Student: How does an antibody grip a surface where acidic side chains lie among hydrophobic and basic ones? Covering a charge costs it its water, yet nonpolar patches favor being covered.

Tutor: That is the problem posed by this site on a HYD1 signature containing ADP-ribosyltransferase family protein from Gammaproteobacteria. Every structure and outcome we discuss is computed, and none is measured.

Student: The target sequence is MRVRHYTNRKGSNGIEESRKIIARDNNRIYVESASKKPLSPVEAEGKYQLKPGKSKDYVEFDVSESKTELVENPRYHTDELTIKGDFELDDDCNLKVTRRR

The starting antibody Fv is VH: EVQLVESGGGLVQPGGSLRLSCAASGFTISGSSIHWVRQAPGKGLEWVAVIAGYLDVAAYADSVKGRFTISADTSKNTAYLQMNSLRAEDTAVYYCARKTMEGGELKEYWGQGTLVTVSS VL: DIQMTQSPSSLSASVGDRVTITCRASQDNLKDVAWYQQKPGKAPKLLIYSISTLASGVPSRFSGSGSGTDFTLTISSLQPEDFATYYCQQYFRTPRTFGQGTKVEIK

In silico complex, binder last:
């Protein structure tokens, strides 16, 4: 499946260079389906409760569905799509980095 | 009034297919997570699948992965469970359920279930 | 997958008894734990979520407790309407998993 991960410029640069996404909160990488249009930085910050500037950029890549899981937000009881642990981006993942002003 | 009504259960031979429906009223399914939970006769509850329409994502129990497909039709406000390659162990009452926050409290709404019997 | 191991599988009790059912998770620091009541021929009913939060309309004789891997449902004074099967569930992540159930029967 194709997924999207929001990040800041430091994160998008680091991901492109290392081809690795480092897990953060709860040892997870928070993603969404890339079938939907990307959220604006303000929308993404509101949805994922991120500090301003933490969702300026995004990366899109392919991942096996078996490596994804839904976790429930403990406050809102809504589902969030995640990858557990750090994720290595091989050549078959079709990494695309989008930087936004 | 929030309501869920399951339908489409019945008798089917092993290897057959069946599609269950979960018709929703009193809320919009595209904004909710809809779960399927099954219970074999005399046995416990087993979570089967979820569709999170607001994420455009579905997830499945390992026991049904690759055989079952959960979907939703927003124009009919109905979720579906397409069950293929059915086995005797899939015999169960199938419930659909909605989890939501209302007034700061977690609420769950369940249908009354539909029976699926897989037998030669 | 997170396994939920529930005990006992059944118990017999009298009206007025204190009943305790336990559930052990295969993952530490679990917080998204629910308890359900099910009567024959009916859908499950949510009693407790987030380990200890009582669902709306559920009598205060029901309580949940625990931390880490060990979780407990307690009925402080069993009533005639409480004879049912009880399930714990983790709902932190997919696949969401139920315990095997505990049937509470009249003695």
């Amino acid at each position: 499946m194709r997924v999207r991960h929001y990040t800041n410029r430091k994160g998008s640069n680091g991901i492109e260079e290392s081809r690795k996404i480092i897990a953060r909160d709860n040892n997870r990488i928070y993603v969404e389906s890339a079938s939907k249009k990307p959220l604006s930085p303000v929308e993404a910050e509101g949805k994922y409760q991120l500090k301003p500037g933490k969702s300026k950029d995004y990366v899109e890549f392919d991942v096996s569905e078996s490596k994804t899981e839904l976790v429930e937000n403990p406050r809102y009881h809504t589902d969030e799509l995640t990858i557990k642990g750090d994720f290595e981006l091989d050549d078959d993942c079709n990494l695309k980095v989008t930087r936004r002003r | 009034e929030v309501q869920l009504v399951e339908s489409g259960g019945g008798l089917v031979q092993p290897g057959g297919s069946l599609r269950l429906s979960c018709a929703a009223s009193g809320f919009t399914i595209s904004g909710s997570s809809i779960h399927w939970v099954r219970q074999a006769p005399g046995k416990g509850l087993e979570w089967v699948a979820v569709i999170a329409g607001y994420l455009d994502v579905a997830a499945y129990a390992d026991s049904v992965k690759g055989r079952f497909t959960i979907s939703a039709d927003t124009s009919k406000n109905t979720a579906y469970l397409q069950m293929n390659s059915l086995r005797a162990e899939d015999t169960a009452v199938y419930y659909c359920a909605r989890k939501t926050m209302e007034g700061g409290e977690l609420k769950e709404y369940w249908g009354q279930g539909t029976l699926v019997t897989v037998s030669s | 997958d997170i396994q939920m191991t529930q005990s006992p599988s059944s118990l017999s009790a009298s009206v007025g008894d204190r009943v305790t059912i336990t559930c052990r998770a295969s993952q530490d620091n679990l917080k998204d734990v629910a308890w359900y009541q099910q009567k024959p021929g009916k859908a499950p009913k949510l009693l407790i979520y987030s380990i200890s939060t009582l669902a709306s309309g559920v009598p205060s004789r029901f309580s949940g407790s625990g931390s880490g891997t060990d979780f407990t449902l307690t009925i402080s004074s069993l009533q005639p309407e409480d004879f049912a099967t009880y399930y714990c569930q983790q709902y932190f992540r997919t696949p969401r998993t139920f315990g095997q159930g505990t049937k509470v029967e009249i003695k």

Numbering runs sequentially along each chain. The first candidate is light-chain F92W, in CDR-L3. The phenylalanine lies against the target's R28 and V71, and its backbone hydrogen-bonds to that of E72. What happens?

Tutor: It is a predicted gain and becomes the parent, the design that mutations are added to and judged against. Tryptophan keeps the backbone bond and both neighbors, and also meets the target's N26 and E72. Its larger ring probably covers more of this patch, though a few contacts elsewhere fade.

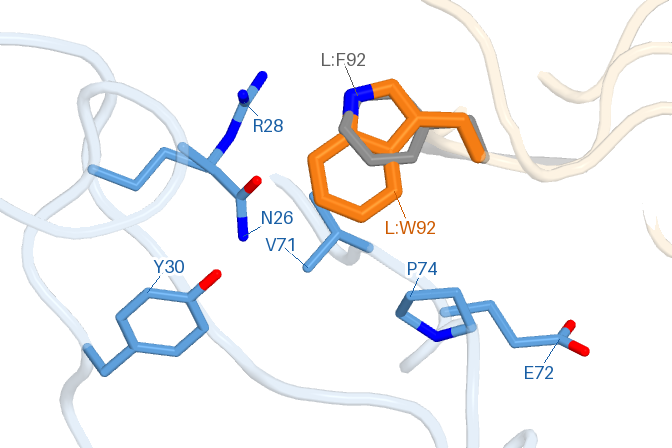
Light-chain F92W, with the old side chain gray, the new one orange, and target residues including N26, R28, V71 and E72 blue. The close-ups each come from a single predicted structure, whose polar contacts are dashed; the description keeps to bonds found in a majority of the models.

Student: What about heavy-chain Y54F+E108A? Y54 rests against the target's D79 and hydrogen-bonds to its backbone, while E108 has no steady contact.

Tutor: The pair is predicted to be neutral, so the parent stays. Phenylalanine has no hydroxyl and loses the D79 contacts, but makes a backbone hydrogen bond to the target's K36, which may compensate. Heavy-chain A108 remains out of contact.

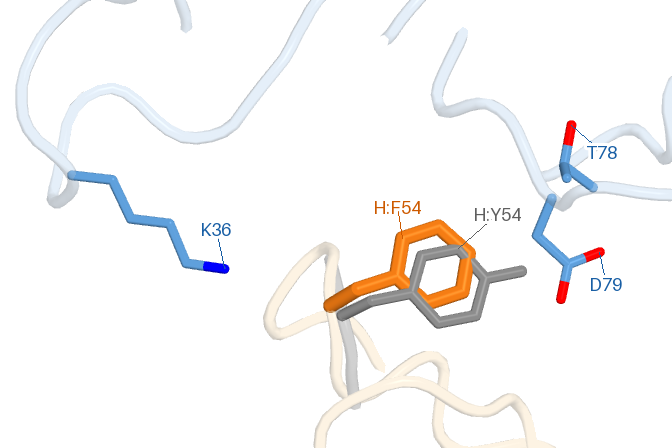
Heavy-chain Y54F beside target K36, T78 and D79.

Student: And heavy-chain Y54F+V57A? Besides Y54's bond to the target's D79, this involves a valine that touches the target's L70 and L81.

Tutor: That ranks far worse and is dropped. Heavy-chain F54 now lies against the target's K47, A57 only grazes L70, and light-chain W92 loses the target's R28. Trimming two CDR-H2 side chains together may loosen the loop's seating, but neither can be blamed alone.

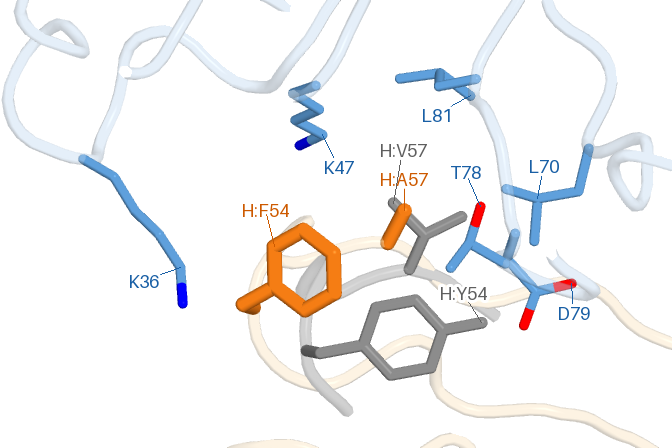
Heavy-chain Y54F+V57A with target K47, L70, D79 and L81.

Student: Next is heavy-chain S33A+Y54F. Both original residues hydrogen-bond to the target's D79.

Tutor: The predicted loss is large, with no reliable bound arrangement to inspect, and the parent stands. Removing both hydroxyls plausibly leaves D79 short of polar partners. Y54F was tolerated alongside E108A, which casts suspicion on S33A, though the combination could be responsible.

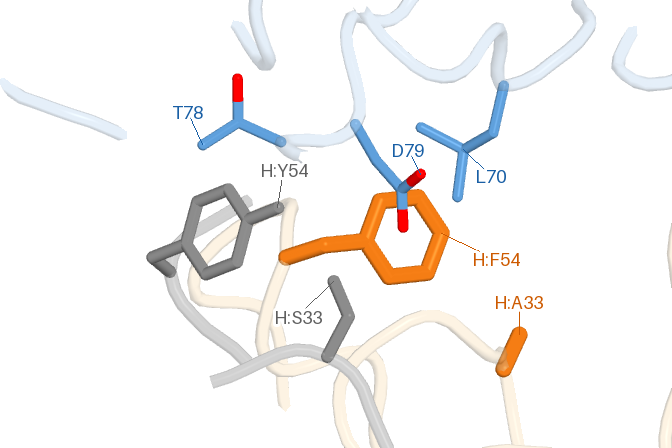
Heavy-chain S33A+Y54F near target L70, T78 and D79.

Student: How does heavy-chain V57A + light-chain D32L fare? The valine contacts the target's L70 and L81, and the aspartate sits against its P74.

Tutor: This candidate ranks better and is the new parent. Heavy-chain A57 keeps L70, light-chain L32 touches both P74 and E72, and heavy-chain D56 gains a salt bridge to the target's K36. Leucine may suit a proline ring better than aspartate does, and it removes a negative charge near E72. Still, the credit belongs to the pair.

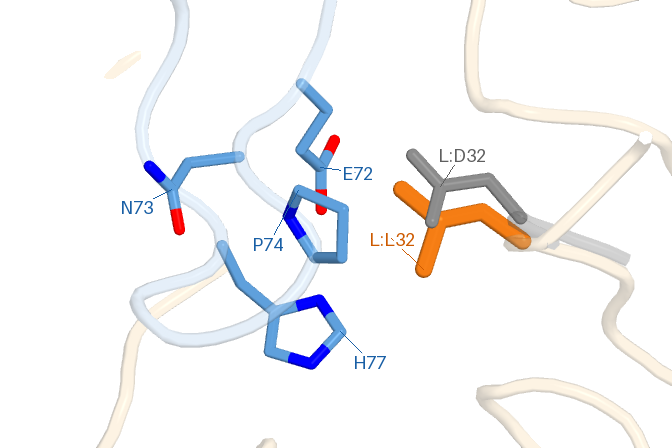
Light-chain D32L next to target E72, P74 and H77.

Student: Light-chain Y49R changes a framework tyrosine that only brushes the target's H77. What does that do?

Tutor: The ranking is about level, so it is not kept. Arginine hydrogen-bonds to H77, but the bond may only just repay the cost of ordering a flexible side chain and displacing water.

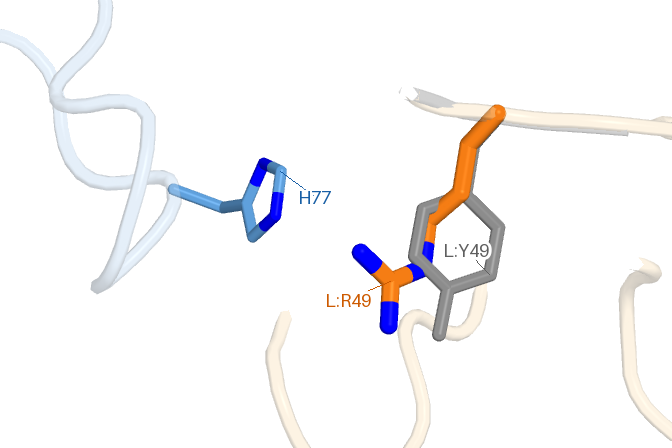
Light-chain Y49R and target H77.

Student: Then heavy-chain V50E + light-chain Y49R? The valine lies at the fringe of the target's L70 and D79, and the tyrosine at the fringe of its H77.

Tutor: It is predicted to be strongly deleterious, and no trustworthy complex emerges, so both are discarded. Since Y49R alone is neutral, V50E is the likely cause. It would put a carboxylate in a sheltered spot between a leucine and another acid.

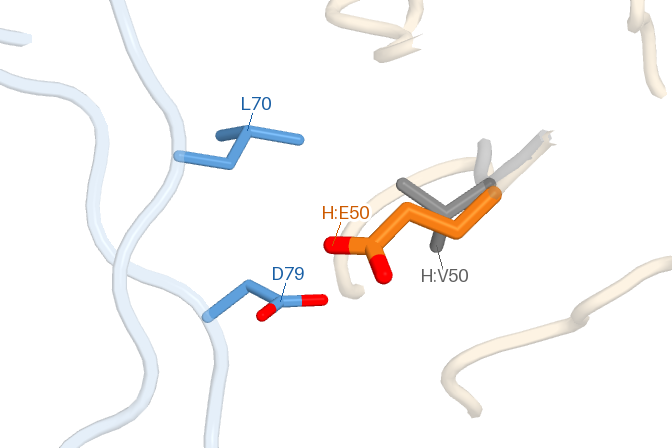
Heavy-chain V50E, laid onto the parent's pose, near target L70 and D79.

Student: Consider heavy-chain E108A + light-chain Y91W. The glutamate has no lasting contact, while the tyrosine leans on the target's E72 and H77.

Tutor: Here there is a predicted gain, and both mutations carry forward. Light-chain W91 has the same neighbors, light-chain R96 gains a salt bridge to the target's E72, and light-chain T94 loses a backbone bond to its L70. The broader ring may fill the space better. Heavy-chain A108 touches nothing, but removing an acid could help against an acidic site, so their shares are unresolved.

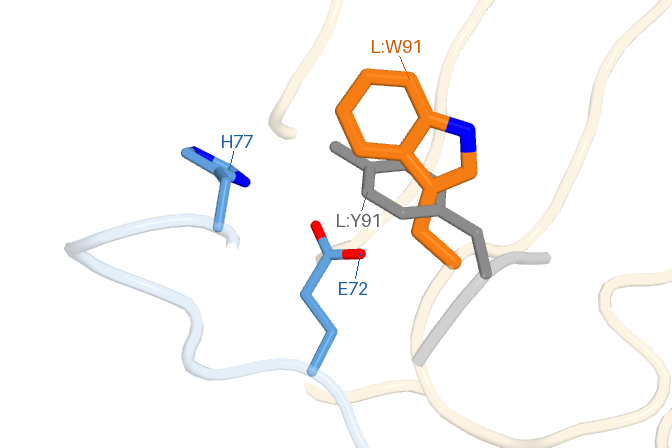
Light-chain Y91W against target E72 and H77.

Student: What of light-chain W91Y+W92F? W91 contacts the target's E72 and H77, and W92 spans its N26, R28 and V71 while bonding to the E72 backbone.

Tutor: Restoring the original rings ranks worse, so the tryptophans stay. Light-chain Y91 holds the same partners, whereas F92 keeps V71 and the backbone bond but loses N26 and R28. That points toward position 92 without isolating it.

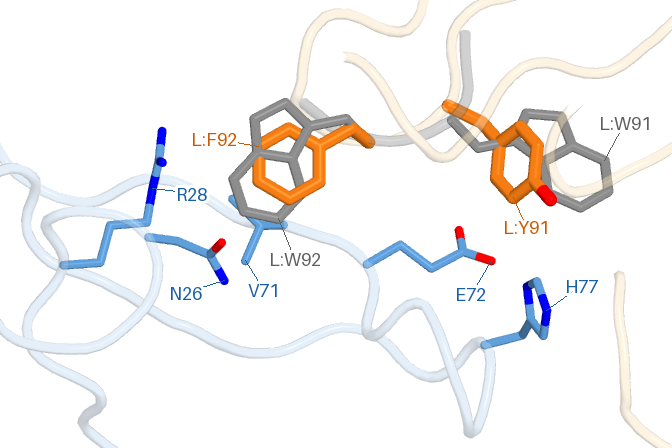
Light-chain W91Y+W92F among target N26, R28, V71, E72 and H77.

Student: And heavy-chain D56Y + light-chain W92L? In this parent the aspartate just skims the target's S33, S35 and K36, and the tryptophan covers its N26, R28 and V71.

Tutor: That is a predicted loss and is set aside. Heavy-chain Y56 settles against the target's S33 and K36, but light-chain L92 retains only the backbone bond to E72. Leucine probably cannot replace a broad, flat ring, although the tyrosine may share the blame.

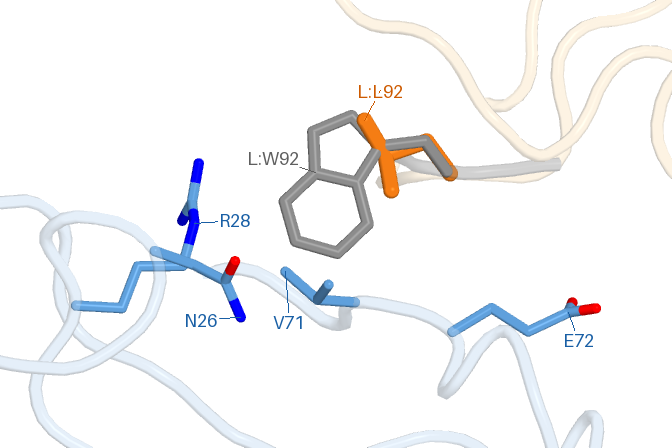
Light-chain W92L facing target N26, R28, V71 and E72.

Student: Now heavy-chain M101E + light-chain R96I. The methionine touches the target's H77, and the arginine forms salt bridges with its E72 and D79.

Tutor: The candidate ranks far worse and goes no further. Heavy-chain E101 still meets H77, but light-chain I96 has no steady contact. The two acids lose a shared positive partner just as the binder gains a negative charge, and either change could hurt.

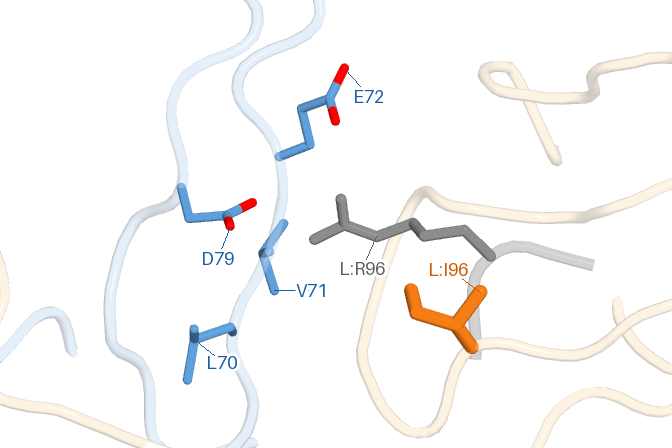
Light-chain R96I near target L70, E72 and D79.

Student: What does heavy-chain M101L do to that methionine's contact with the target's H77?

Tutor: It is predicted to be neutral, and methionine is retained. Leucine keeps H77 and adds the target's Y76. A similarly sized nonpolar side chain seems to serve equally well, and the extra contact brings no evident benefit.

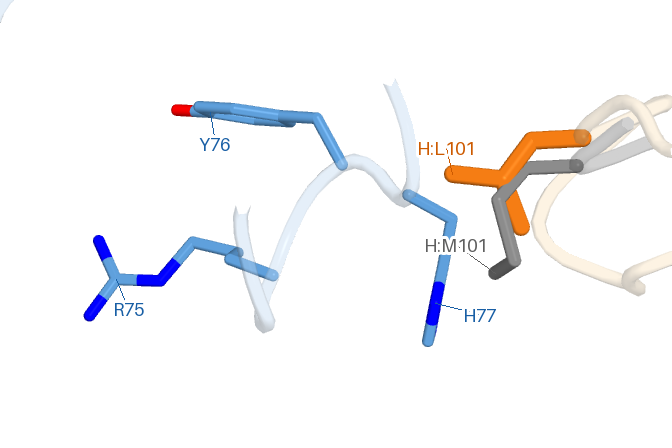
Heavy-chain M101L alongside target Y76 and H77.

Student: How about light-chain W92F alone, changing the ring that lies over the target's N26, R28 and V71?

Tutor: It is predicted to be deleterious, leaving the parent unchanged. Phenylalanine keeps V71 and the E72 backbone bond but again gives up N26 and R28. This isolates position 92 and agrees with the first candidate: tryptophan's wider reach appears to matter.

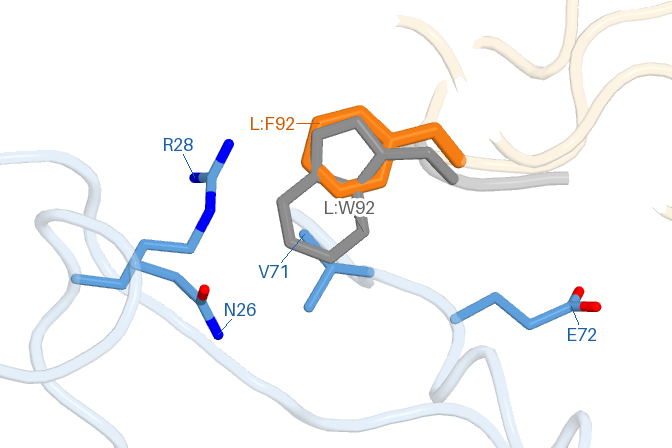
Light-chain W92F with target N26, R28, V71 and E72.

Student: Heavy-chain D56L replaces the aspartate that lightly touches the target's S33, S35 and K36. How does it rank?

Tutor: About the same as the parent, so it is not adopted. Leucine rests against the target's S33. This position probably sits at the rim, where neither the charge nor a small nonpolar contact counts for much.

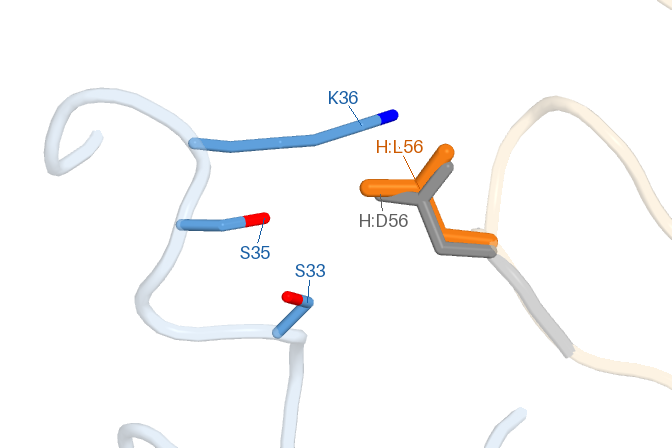
Heavy-chain D56L by target S33, S35 and K36.

Student: And light-chain R96F, at the arginine that bridges the target's E72 and D79?

Tutor: That gives a large predicted loss and is not kept. Phenylalanine makes only glancing contact with the target's L70 and D79, while light-chain W91 loses the target's H77 and W92 loses its N26. As with isoleucine, a nonpolar side chain cannot balance the carboxylates, and here no second mutation clouds that inference.

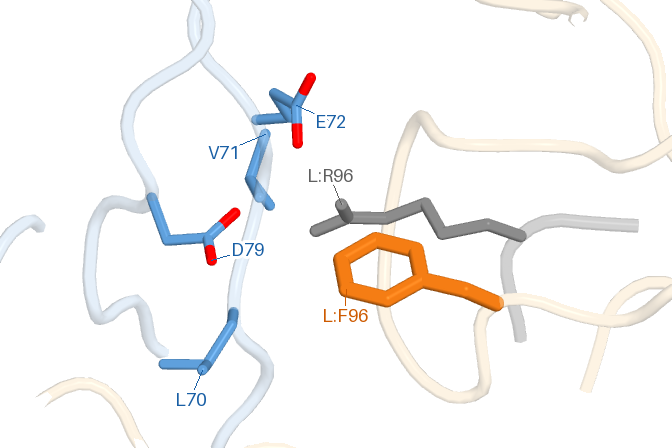
Light-chain R96F beside target L70, E72 and D79.

Student: Which design comes out best overall?

Tutor: The one carrying heavy-chain V57A+E108A and light-chain D32L+Y91W+F92W. It ranks far better than the start and has a confidently predicted interface, though whether it really binds is unknown.

Its sequence is VH: EVQLVESGGGLVQPGGSLRLSCAASGFTISGSSIHWVRQAPGKGLEWVAVIAGYLDAAAYADSVKGRFTISADTSKNTAYLQMNSLRAEDTAVYYCARKTMEGGELKAYWGQGTLVTVSS VL: DIQMTQSPSSLSASVGDRVTITCRASQDNLKLVAWYQQKPGKAPKLLIYSISTLASGVPSRFSGSGSGTDFTLTISSLQPEDFATYYCQQWWRTPRTFGQGTKVEIK

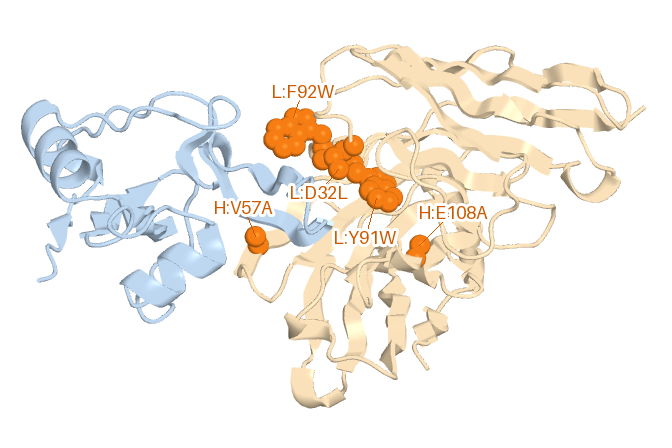
The final complex, with the target pale blue, the binder pale orange and the side chains that differ from the start as orange spheres.

Student: So what does this target want from a binder?

Tutor: The predictions favor positive and polar partners for its acids, surrounded by broad nonpolar contacts. Light-chain R96 bridges the target's E72 and D79, heavy-chain K99 also pairs with E72, and heavy-chain S33 and Y54 hydrogen-bond to D79. Light-chain R93 pairs with the target's E69, despite lying near its positive R28 and K84.

Around that core, the clearest preference is tryptophan at light-chain 92, covering the target's N26, R28 and V71. Light-chain W91 against the target's H77 and L32 against its P74 are favored too, but only as parts of paired changes. Heavy-chain 101 accepts methionine or leucine, while heavy-chain 56 and light-chain 49 tolerate the single substitutions tried.

The predictions argue against a nonpolar residue at light-chain 96, a smaller one at light-chain 92, an acid at heavy-chain 50, and combining heavy-chain Y54F with alanine at 33 or 57.